The target is a DUF4274 domain-containing protein from Planctomycetia.

Target sequence: MAISKKRQQEIIDLATPGVPPGTPEELWNDDAALTPLIRAADRKRNSWLASQTNPKELHLFAQNWHWDGGGGKPLQKLIANSHCDAGTMLHIFWYGCAEDYYFQYNTVKEIDWEHDREIFRLLRQIERKIVSADYATANIYFDPTPFVSMRDGRDEFARQIPELMYRPIGRKPRKK

Starting nanobody, numbered sequentially along the chain: EVQLVESGGGLVQAGGSLRLSCVASGIYVSIRLMAWYRQPPGNERDWVATILRDRPKYADSVKGRFTVSRDNAKNTLYLQMNSLEPEDTATYYCWDADNDIWGQGTLVTVSS

Backbone model:
Amino acid sequence: MAISKKRQQEIIDLATPGVPPGTPEELWNDDAALTPLIRAADRKRNSWLASQTNPKELHLFAQNWHWDGGGGKPLQKLIANSHCDAGTMLHIFWYGCAEDYYFQYNTVKEIDWEHDREIFRLLRQIERKIVSADYATANIYFDPTPFVSMRDGRDEFARQIPELMYRPIGRKPRKK
Amino acid sequence: EVQLVESGGGLVQAGGSLRLSCVASGIYVSIRLMAWYRQPPGNERDWVATILRDRPKYADSVKGRFTVSRDNAKNTLYLQMNSLEPEDTATYYCWDADNDIWGQGTLVTVSS
Repeated sequence: MAISKKRQQEIIDLATPGVPPGTPEELWNDDAALTPLIRAADRKRNSWLASQTNPKELHLFAQNWHWDGGGGKPLQKLIANSHCDAGTMLHIFWYGCAEDYYFQYNTVKEIDWEHDREIFRLLRQIERKIVSADYATANIYFDPTPFVSMRDGRDEFARQIPELMYRPIGRKPRKK
Repeated sequence: EVQLVESGGGLVQAGGSLRLSCVASGIYVSIRLMAWYRQPPGNERDWVATILRDRPKYADSVKGRFTVSRDNAKNTLYLQMNSLEPEDTATYYCWDADNDIWGQGTLVTVSS
């Protein structure tokens, strides 16, 4: 079932961290006015991630997630949702720069900055879920090929990416 | 619809510098796997640089001379090219990996 344009925009707005979309321009530098709006937007996002049952909507959220401002915690909630498709998990793994993290780090204890720890924990959770088939569906297509750039140097990785994570997942879309 | 428009190419002497721009519409460059490729005259397209989030990667032939970056407010990808050599002569393209969309290219000619 296709997601309407209006619904797509609602999901894109949910995936936008910080100042909520549509906030009046005169408020953009007013921290006291913005703080409750940002907190309300965060609560709405977290509630939606916990209650959403449509795998395609969860995937659209993941596709539009702003990593630089949003970090890894909302995506941890997304992959914990029982309706999160394996294709969405693999999308998050590769957009999370898995090669860079696995090349540098074997364990989270090696990472100094909490932001990077959150991301590494997320990547490791996805790895475990994919490898153990801990998902209800694997229908959404994702091909890791464009994201793979360090495979020739695999022996130098601090932590090996399992072979399964390099394989496409889901059902490839028909040509339009 | 997704569109990518490159600019900033031109004629430059060896040792010179240029900054290429790729203005995107229909996507946010900040959340995409974006890349620069180049096609030397009479040759295939060669990978130059990739940026995913804030993590750039470079071909060996350009490391230390080229820098990929982006300006999220302008939805623009940049390629800063320093210490240019005649072998850098090519048409430079930006690429959005998720949609497999290319720009029209911008020509860079490096004279000796």

Nothing here was measured experimentally: all structures and effects on binding are computational predictions.

The first mutant combines S30→L in the nanobody's CDR1 with R53→T in CDR2. The starting design, which is the initial baseline, has no reliable placement on the target, so neither original residue has assignable contacts. The pair is predicted to make the binder less sticky toward the target. The mutant cannot be placed either, leaving the decline unexplained.

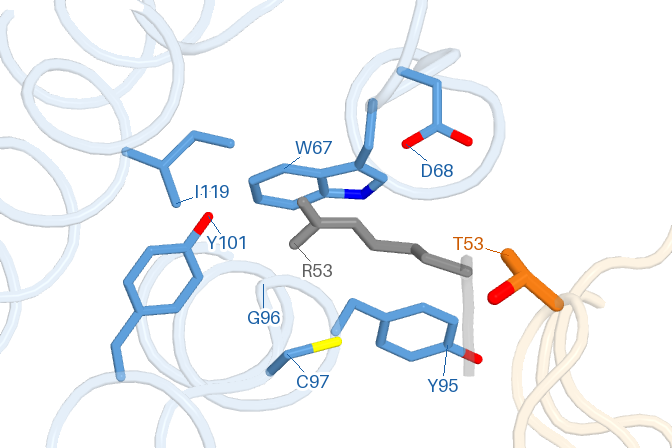
R53→T near target W67, D68, Y95 and C97, with the old side chain in gray, the new one in orange and target residues in blue. Here and below, any dashes link polar atoms that lie close in one sampled model; the text goes by what most predictions agree on, which may be fewer bonds.

L33→I moves the branch point of a CDR1 side chain that has no defined target partners. This variant is predicted to bind worse. Its position remains uncertain, so contacts offer no reason, and the starting design stays the baseline.

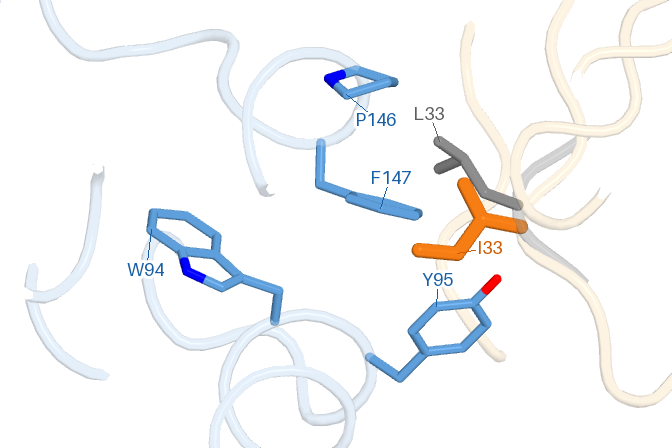
L33→I beside target W94, Y95, P146 and F147.

R32→G in CDR1 and R55→I in CDR2 remove two positive charges, neither with an established contact. Relative to the baseline, they lower predicted affinity. No dependable binding mode emerges, and the cost cannot be assigned to either substitution.

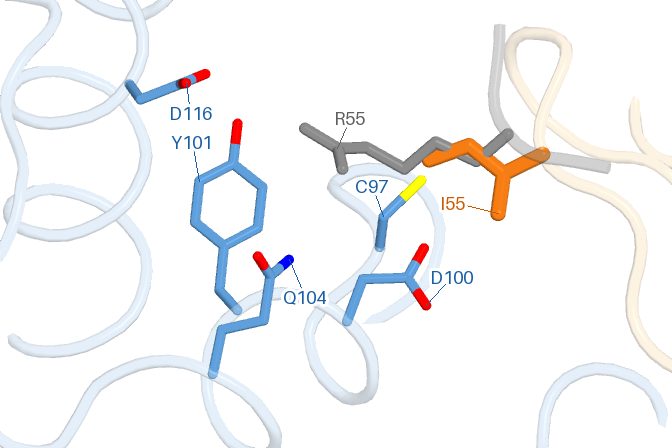
R55→I near target C97, D100 and Y101.

L33→F and M34→L change neighboring CDR1 residues, again without known contacts. With both present, the binder's hold is expected to tighten, and both enter the baseline. The nanobody now settles into a defined position, with its F33 against target Y95, P146 and F147, while its L34 makes no consistent contact. An aromatic ring plausibly suits this patch of helical ring side chains, although the two substitutions are not tested separately.

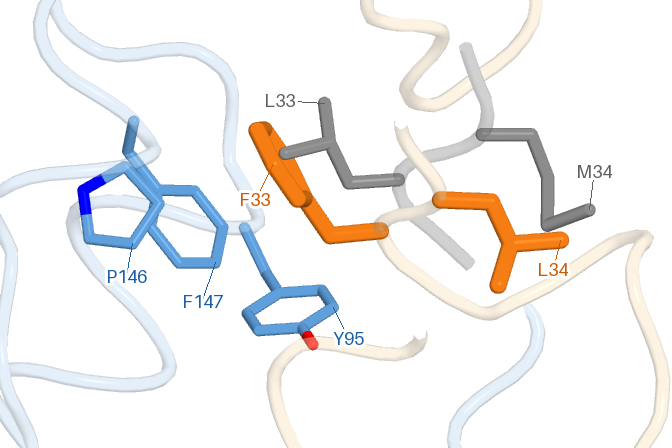
L33→F and M34→L with target Y95, P146 and F147.

A97→Y enlarges a CDR3 residue that touches target F147. The substitution renders the binder stickier in the model and is carried forward. Y97 lies against target F142, P146 and F147 and hydrogen bonds to the backbone of target D143. The broader nonpolar contact and added bond probably outweigh the loss of a salt bridge between binder D100 and target K175.

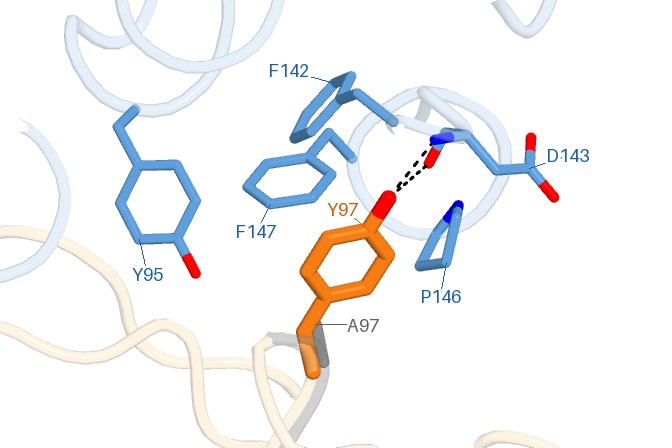
A97→Y among target F142, D143, P146 and F147.

K57→R alters a CDR2 lysine that forms salt bridges with target E99 and D100, and both touches and hydrogen bonds to target S149. This variant is predicted to bind about the same, so the baseline keeps lysine. Arginine retains the D100 and S149 interactions but not the bridge to E99. Either positive side chain appears adequate for this acidic stretch of helix.

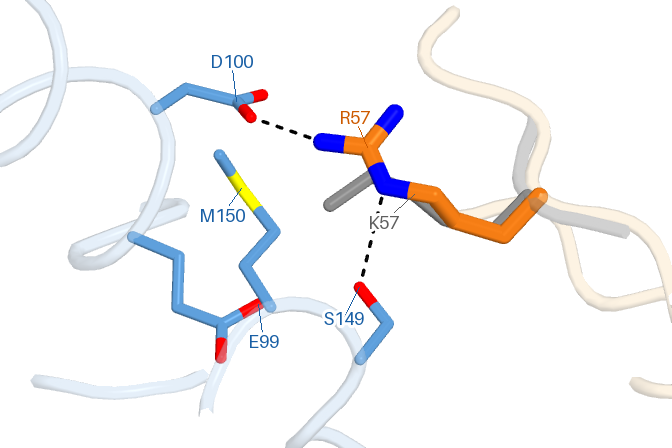
K57→R with target E99, D100 and S149.

D54→F removes a CDR2 negative charge close to the like-charged target D68. It comes with Y97→K, which replaces the ring contacting target F142, P146 and F147 and bonding to the D143 backbone. Together they lower predicted affinity sharply, and the nanobody can no longer be placed reliably. Lysine's charge may suit the nonpolar patch poorly, but the exposed phenylalanine could also contribute, and any benefit of easing the repulsion is hidden.

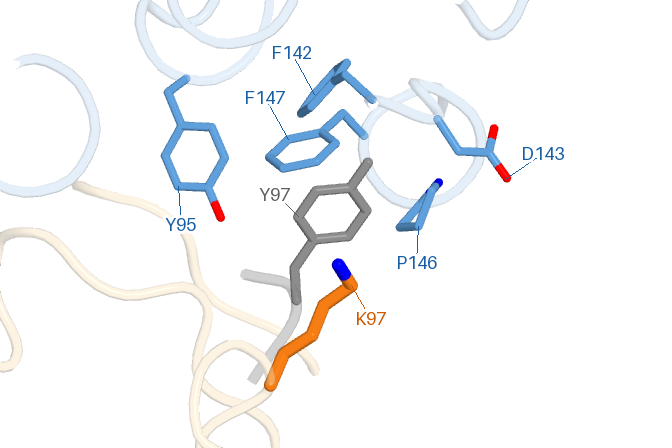
Y97→K near target F142, D143, P146 and F147.

F33→Y and Y97→W enlarge the two binder rings that share target P146 and F147, with F33 also touching target Y95 and Y97 reaching F142 and D143. With both present, the hold is expected to loosen greatly. No trustworthy complex remains. The patch may lack room for an extra hydroxyl or a larger ring, though this mutant cannot distinguish the two.

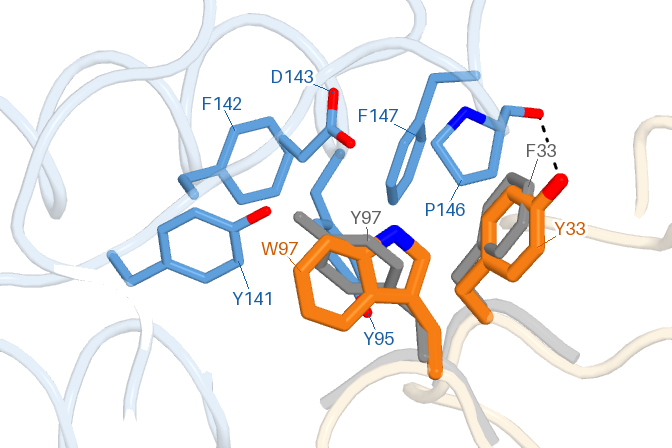
F33→Y and Y97→W around target Y95, F142, P146 and F147.

R53→G removes a CDR2 side chain that rests on target W67 and C97 and hydrogen bonds to the G96 backbone. Alongside it, Y97→F takes the hydroxyl from the ring bonded to target D143. The pair makes the binder far less sticky in the model, with no settled binding position. Weakening two anchors at once is a possible cause, as is the flexibility glycine adds to the loop.

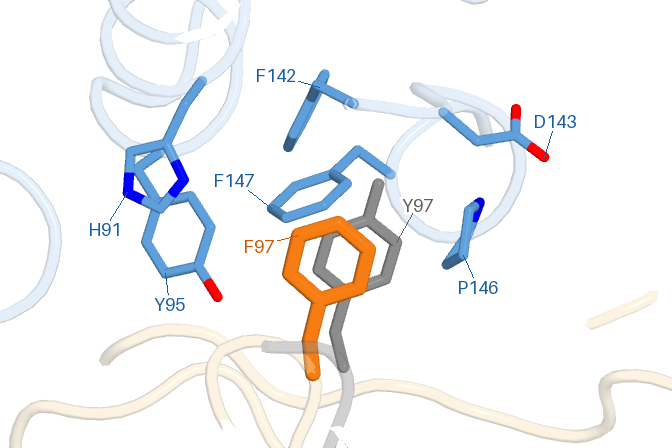
Y97→F near target F142, D143, P146 and F147.

R53→K keeps the positive charge of the residue contacting target W67, C97 and the G96 backbone. This variant is predicted to bind worse. Lysine still touches W67 and C97 but loses the hydrogen bond. Charge alone therefore seems insufficient, and the reach and multiple donors of arginine's guanidinium group probably matter.

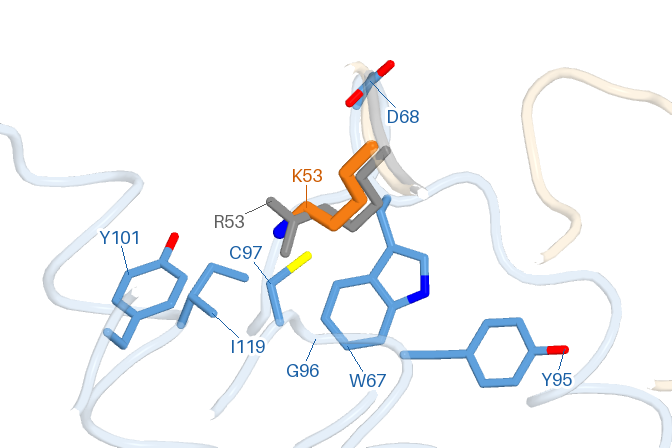
R53→K with target W67, G96 and C97.

K57→E reverses the charge of the binder residue paired with target E99 and D100 and bonded to S149. Against the baseline, it lowers predicted affinity. Glutamate keeps both interactions with S149, but the salt bridges disappear, as does the bond from binder R53 to target G96. Since lysine and arginine perform alike here, the likely problem is a negative charge facing an acidic surface.

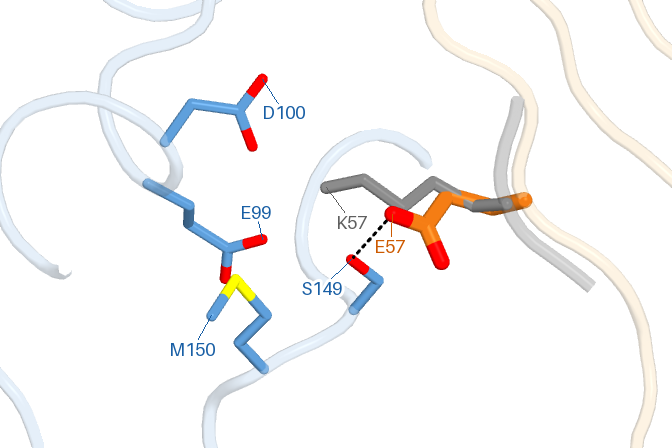
K57→E with target E99, D100 and S149.

I31→V shortens a CDR1 residue lying against target N64 and H66, while R53→I replaces the arginine at target W67, G96 and C97. With these substitutions, the hold is expected to loosen considerably. V31 keeps its neighbors and adds target W65, and binder R32 gains a hydrogen bond to the target Q63 backbone, but I53 touches only W67. Losing arginine's charge and backbone bond is the likelier cause, in line with R53→K, although valine's share is unknown.

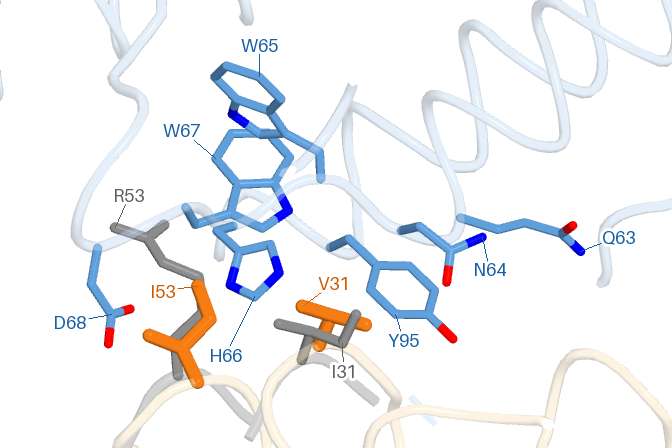
I31→V and R53→I near target N64, W65, H66 and W67.

P56→I changes a CDR2 residue with no persistent target contact, and K57→R again replaces the lysine at target E99, D100 and S149. The pair renders the binder stickier in the model, and both substitutions join the baseline.

I56 also stays out of steady contact, while R57 engages target D100 and S149. Elsewhere, binder R53 moves its backbone hydrogen bond from target G96 to Y95, binder L52 and R53 leave target C97, and binder D98 gains a hydrogen bond to target H91. Because K57→R alone makes little difference, removing the proline may let the loop settle more favorably, either by itself or together with the arginine.

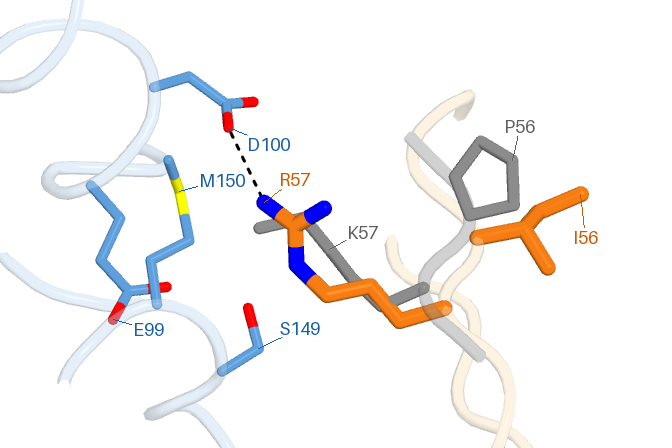
P56→I and K57→R near target E99, D100 and S149.

F33→I replaces the binder ring that sits against target Y95, P146 and F147. This variant is predicted to bind much worse, and its placement becomes uncertain. Isoleucine is also hydrophobic, so this single substitution suggests that the patch needs phenylalanine's flat shape and reach.

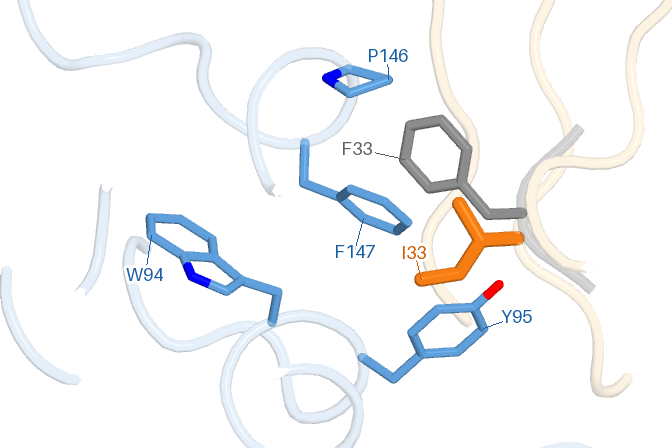
F33→I beside target Y95, P146 and F147.

I31→S puts a small polar residue in place of the one touching target N64 and H66, and F33→W expands the ring at target Y95, P146 and F147. Compared with the baseline, they greatly lower predicted affinity. The model yields no dependable arrangement to inspect. Serine may offer too little surface, tryptophan too much bulk, or both.

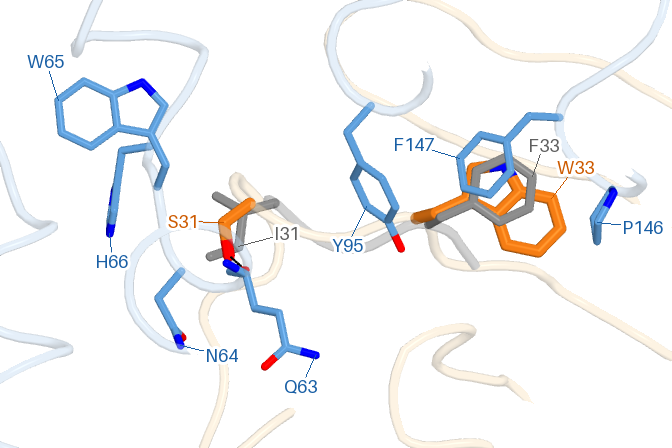
I31→S and F33→W near target N64, H66, Y95 and F147.

L52→F enlarges a CDR2 residue contacting target Y95. It is paired with Y97→F, at the ring that touches target F142, P146 and F147 and bonds to D143. With both present, the hold is expected to loosen markedly.

F52 contacts target F147 instead of Y95, and F97 keeps its nonpolar partners but loses the D143 bond. Binder W95 leaves target P146, and binder D98 loses its bond to target H91. In exchange, the backbone of binder F33 bonds to target Y95 and binder R53 regains target C97. The missing hydroxyl and a shift caused by the larger residue at 52 are both plausible causes.

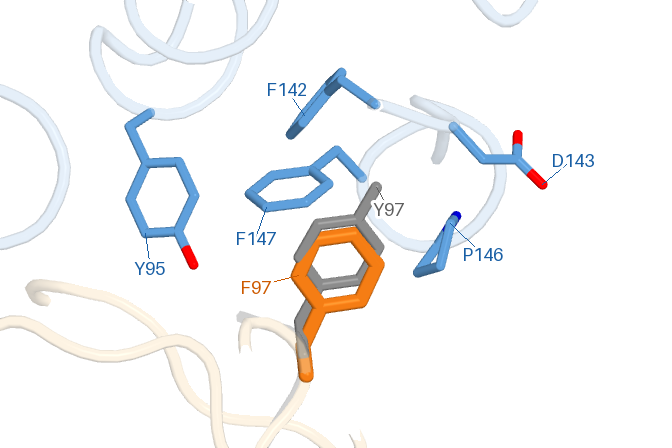
Y97→F with target F142, D143, P146 and F147.

I31→L swaps in an isomer of the CDR1 residue lying against target N64 and H66. It makes the binder less sticky in the model. Leucine touches the same residues, so local contacts do not explain the drop. Farther away, binder L52 picks up target C97, binder R55 no longer rests against target D100, and the bond from binder D98 to target H91 is lost. The different branching may nudge the whole interface.

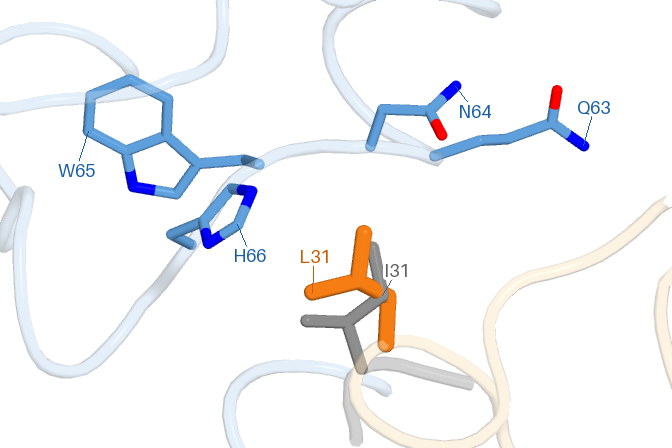
I31→L with target Q63, N64, W65 and H66.

I31→N makes the contact with target N64 and H66 polar, and F33→L restores the starting leucine in place of the ring at target Y95, P146 and F147. This variant is predicted to bind far worse and has no reliable position on the target. Losing the ring could be enough, given F33→I, but asparagine may add to the cost.

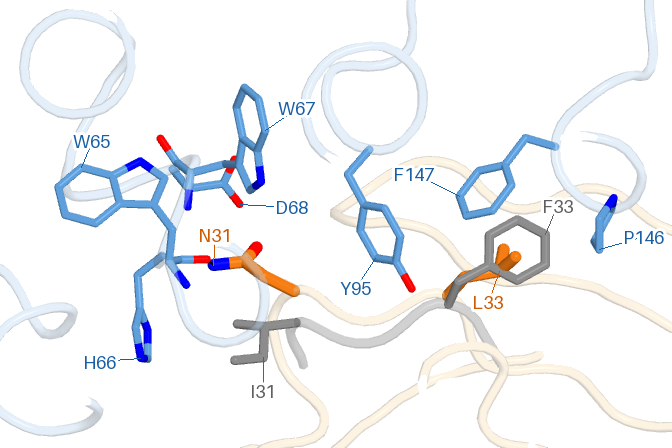
I31→N and F33→L near target H66, Y95, P146 and F147.

The best design overall carries L33→F, M34→L, P56→I, K57→R and A97→Y. It is predicted to bind far better than the starting nanobody, with moderate confidence in the modelled interface.

Final sequence: EVQLVESGGGLVQAGGSLRLSCVASGIYVSIRFLAWYRQPPGNERDWVATILRDRIRYADSVKGRFTVSRDNAKNTLYLQMNSLEPEDTATYYCWDYDNDIWGQGTLVTVSS

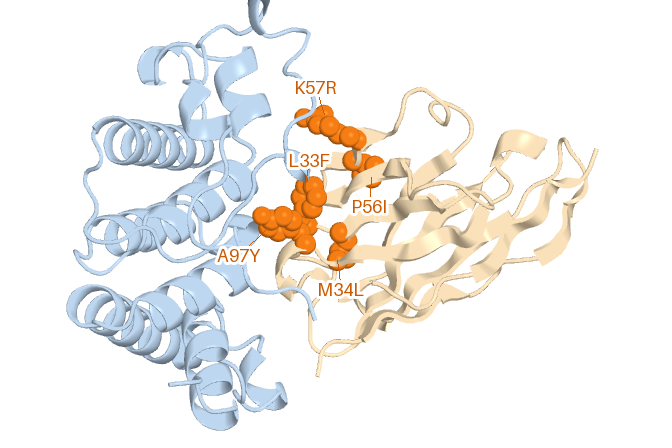
The whole final complex, with the target in pale blue, the binder in pale orange and side chains that differ from the start as orange spheres.

The predictions favor a binder that covers target Y95, F142, P146 and F147 with closely fitting rings. This means phenylalanine at binder position 33 and tyrosine at 97, which also bonds to the target D143 backbone. Binder L52 and W95 add contacts to target Y95 and P146, respectively. Aliphatic residues at 33 fare poorly. Larger rings at 33 or 52 and replacements for Y97 also look unfavorable, though these appear only in double mutants.

Along the target's acidic surface, the predictions favor positive side chains on CDR2. Position 53 prefers arginine, which in the final model rests on target W67, pairs with D68 and bonds to the Y95 backbone. Binder R55 and R57 both form salt bridges with target D100. Lysine and arginine perform alike at 57 beside P56, glutamate is best avoided there, and the preferred combination is I56 with R57.

Next to target N64 and H66, the predictions favor keeping isoleucine at binder position 31, where even leucine carries a cost. Hydrogen bonds from binder R32 to target Q63 and N64, and from binder D98 to target H91 and Y95, complete the modelled interface, though their individual contributions remain untested.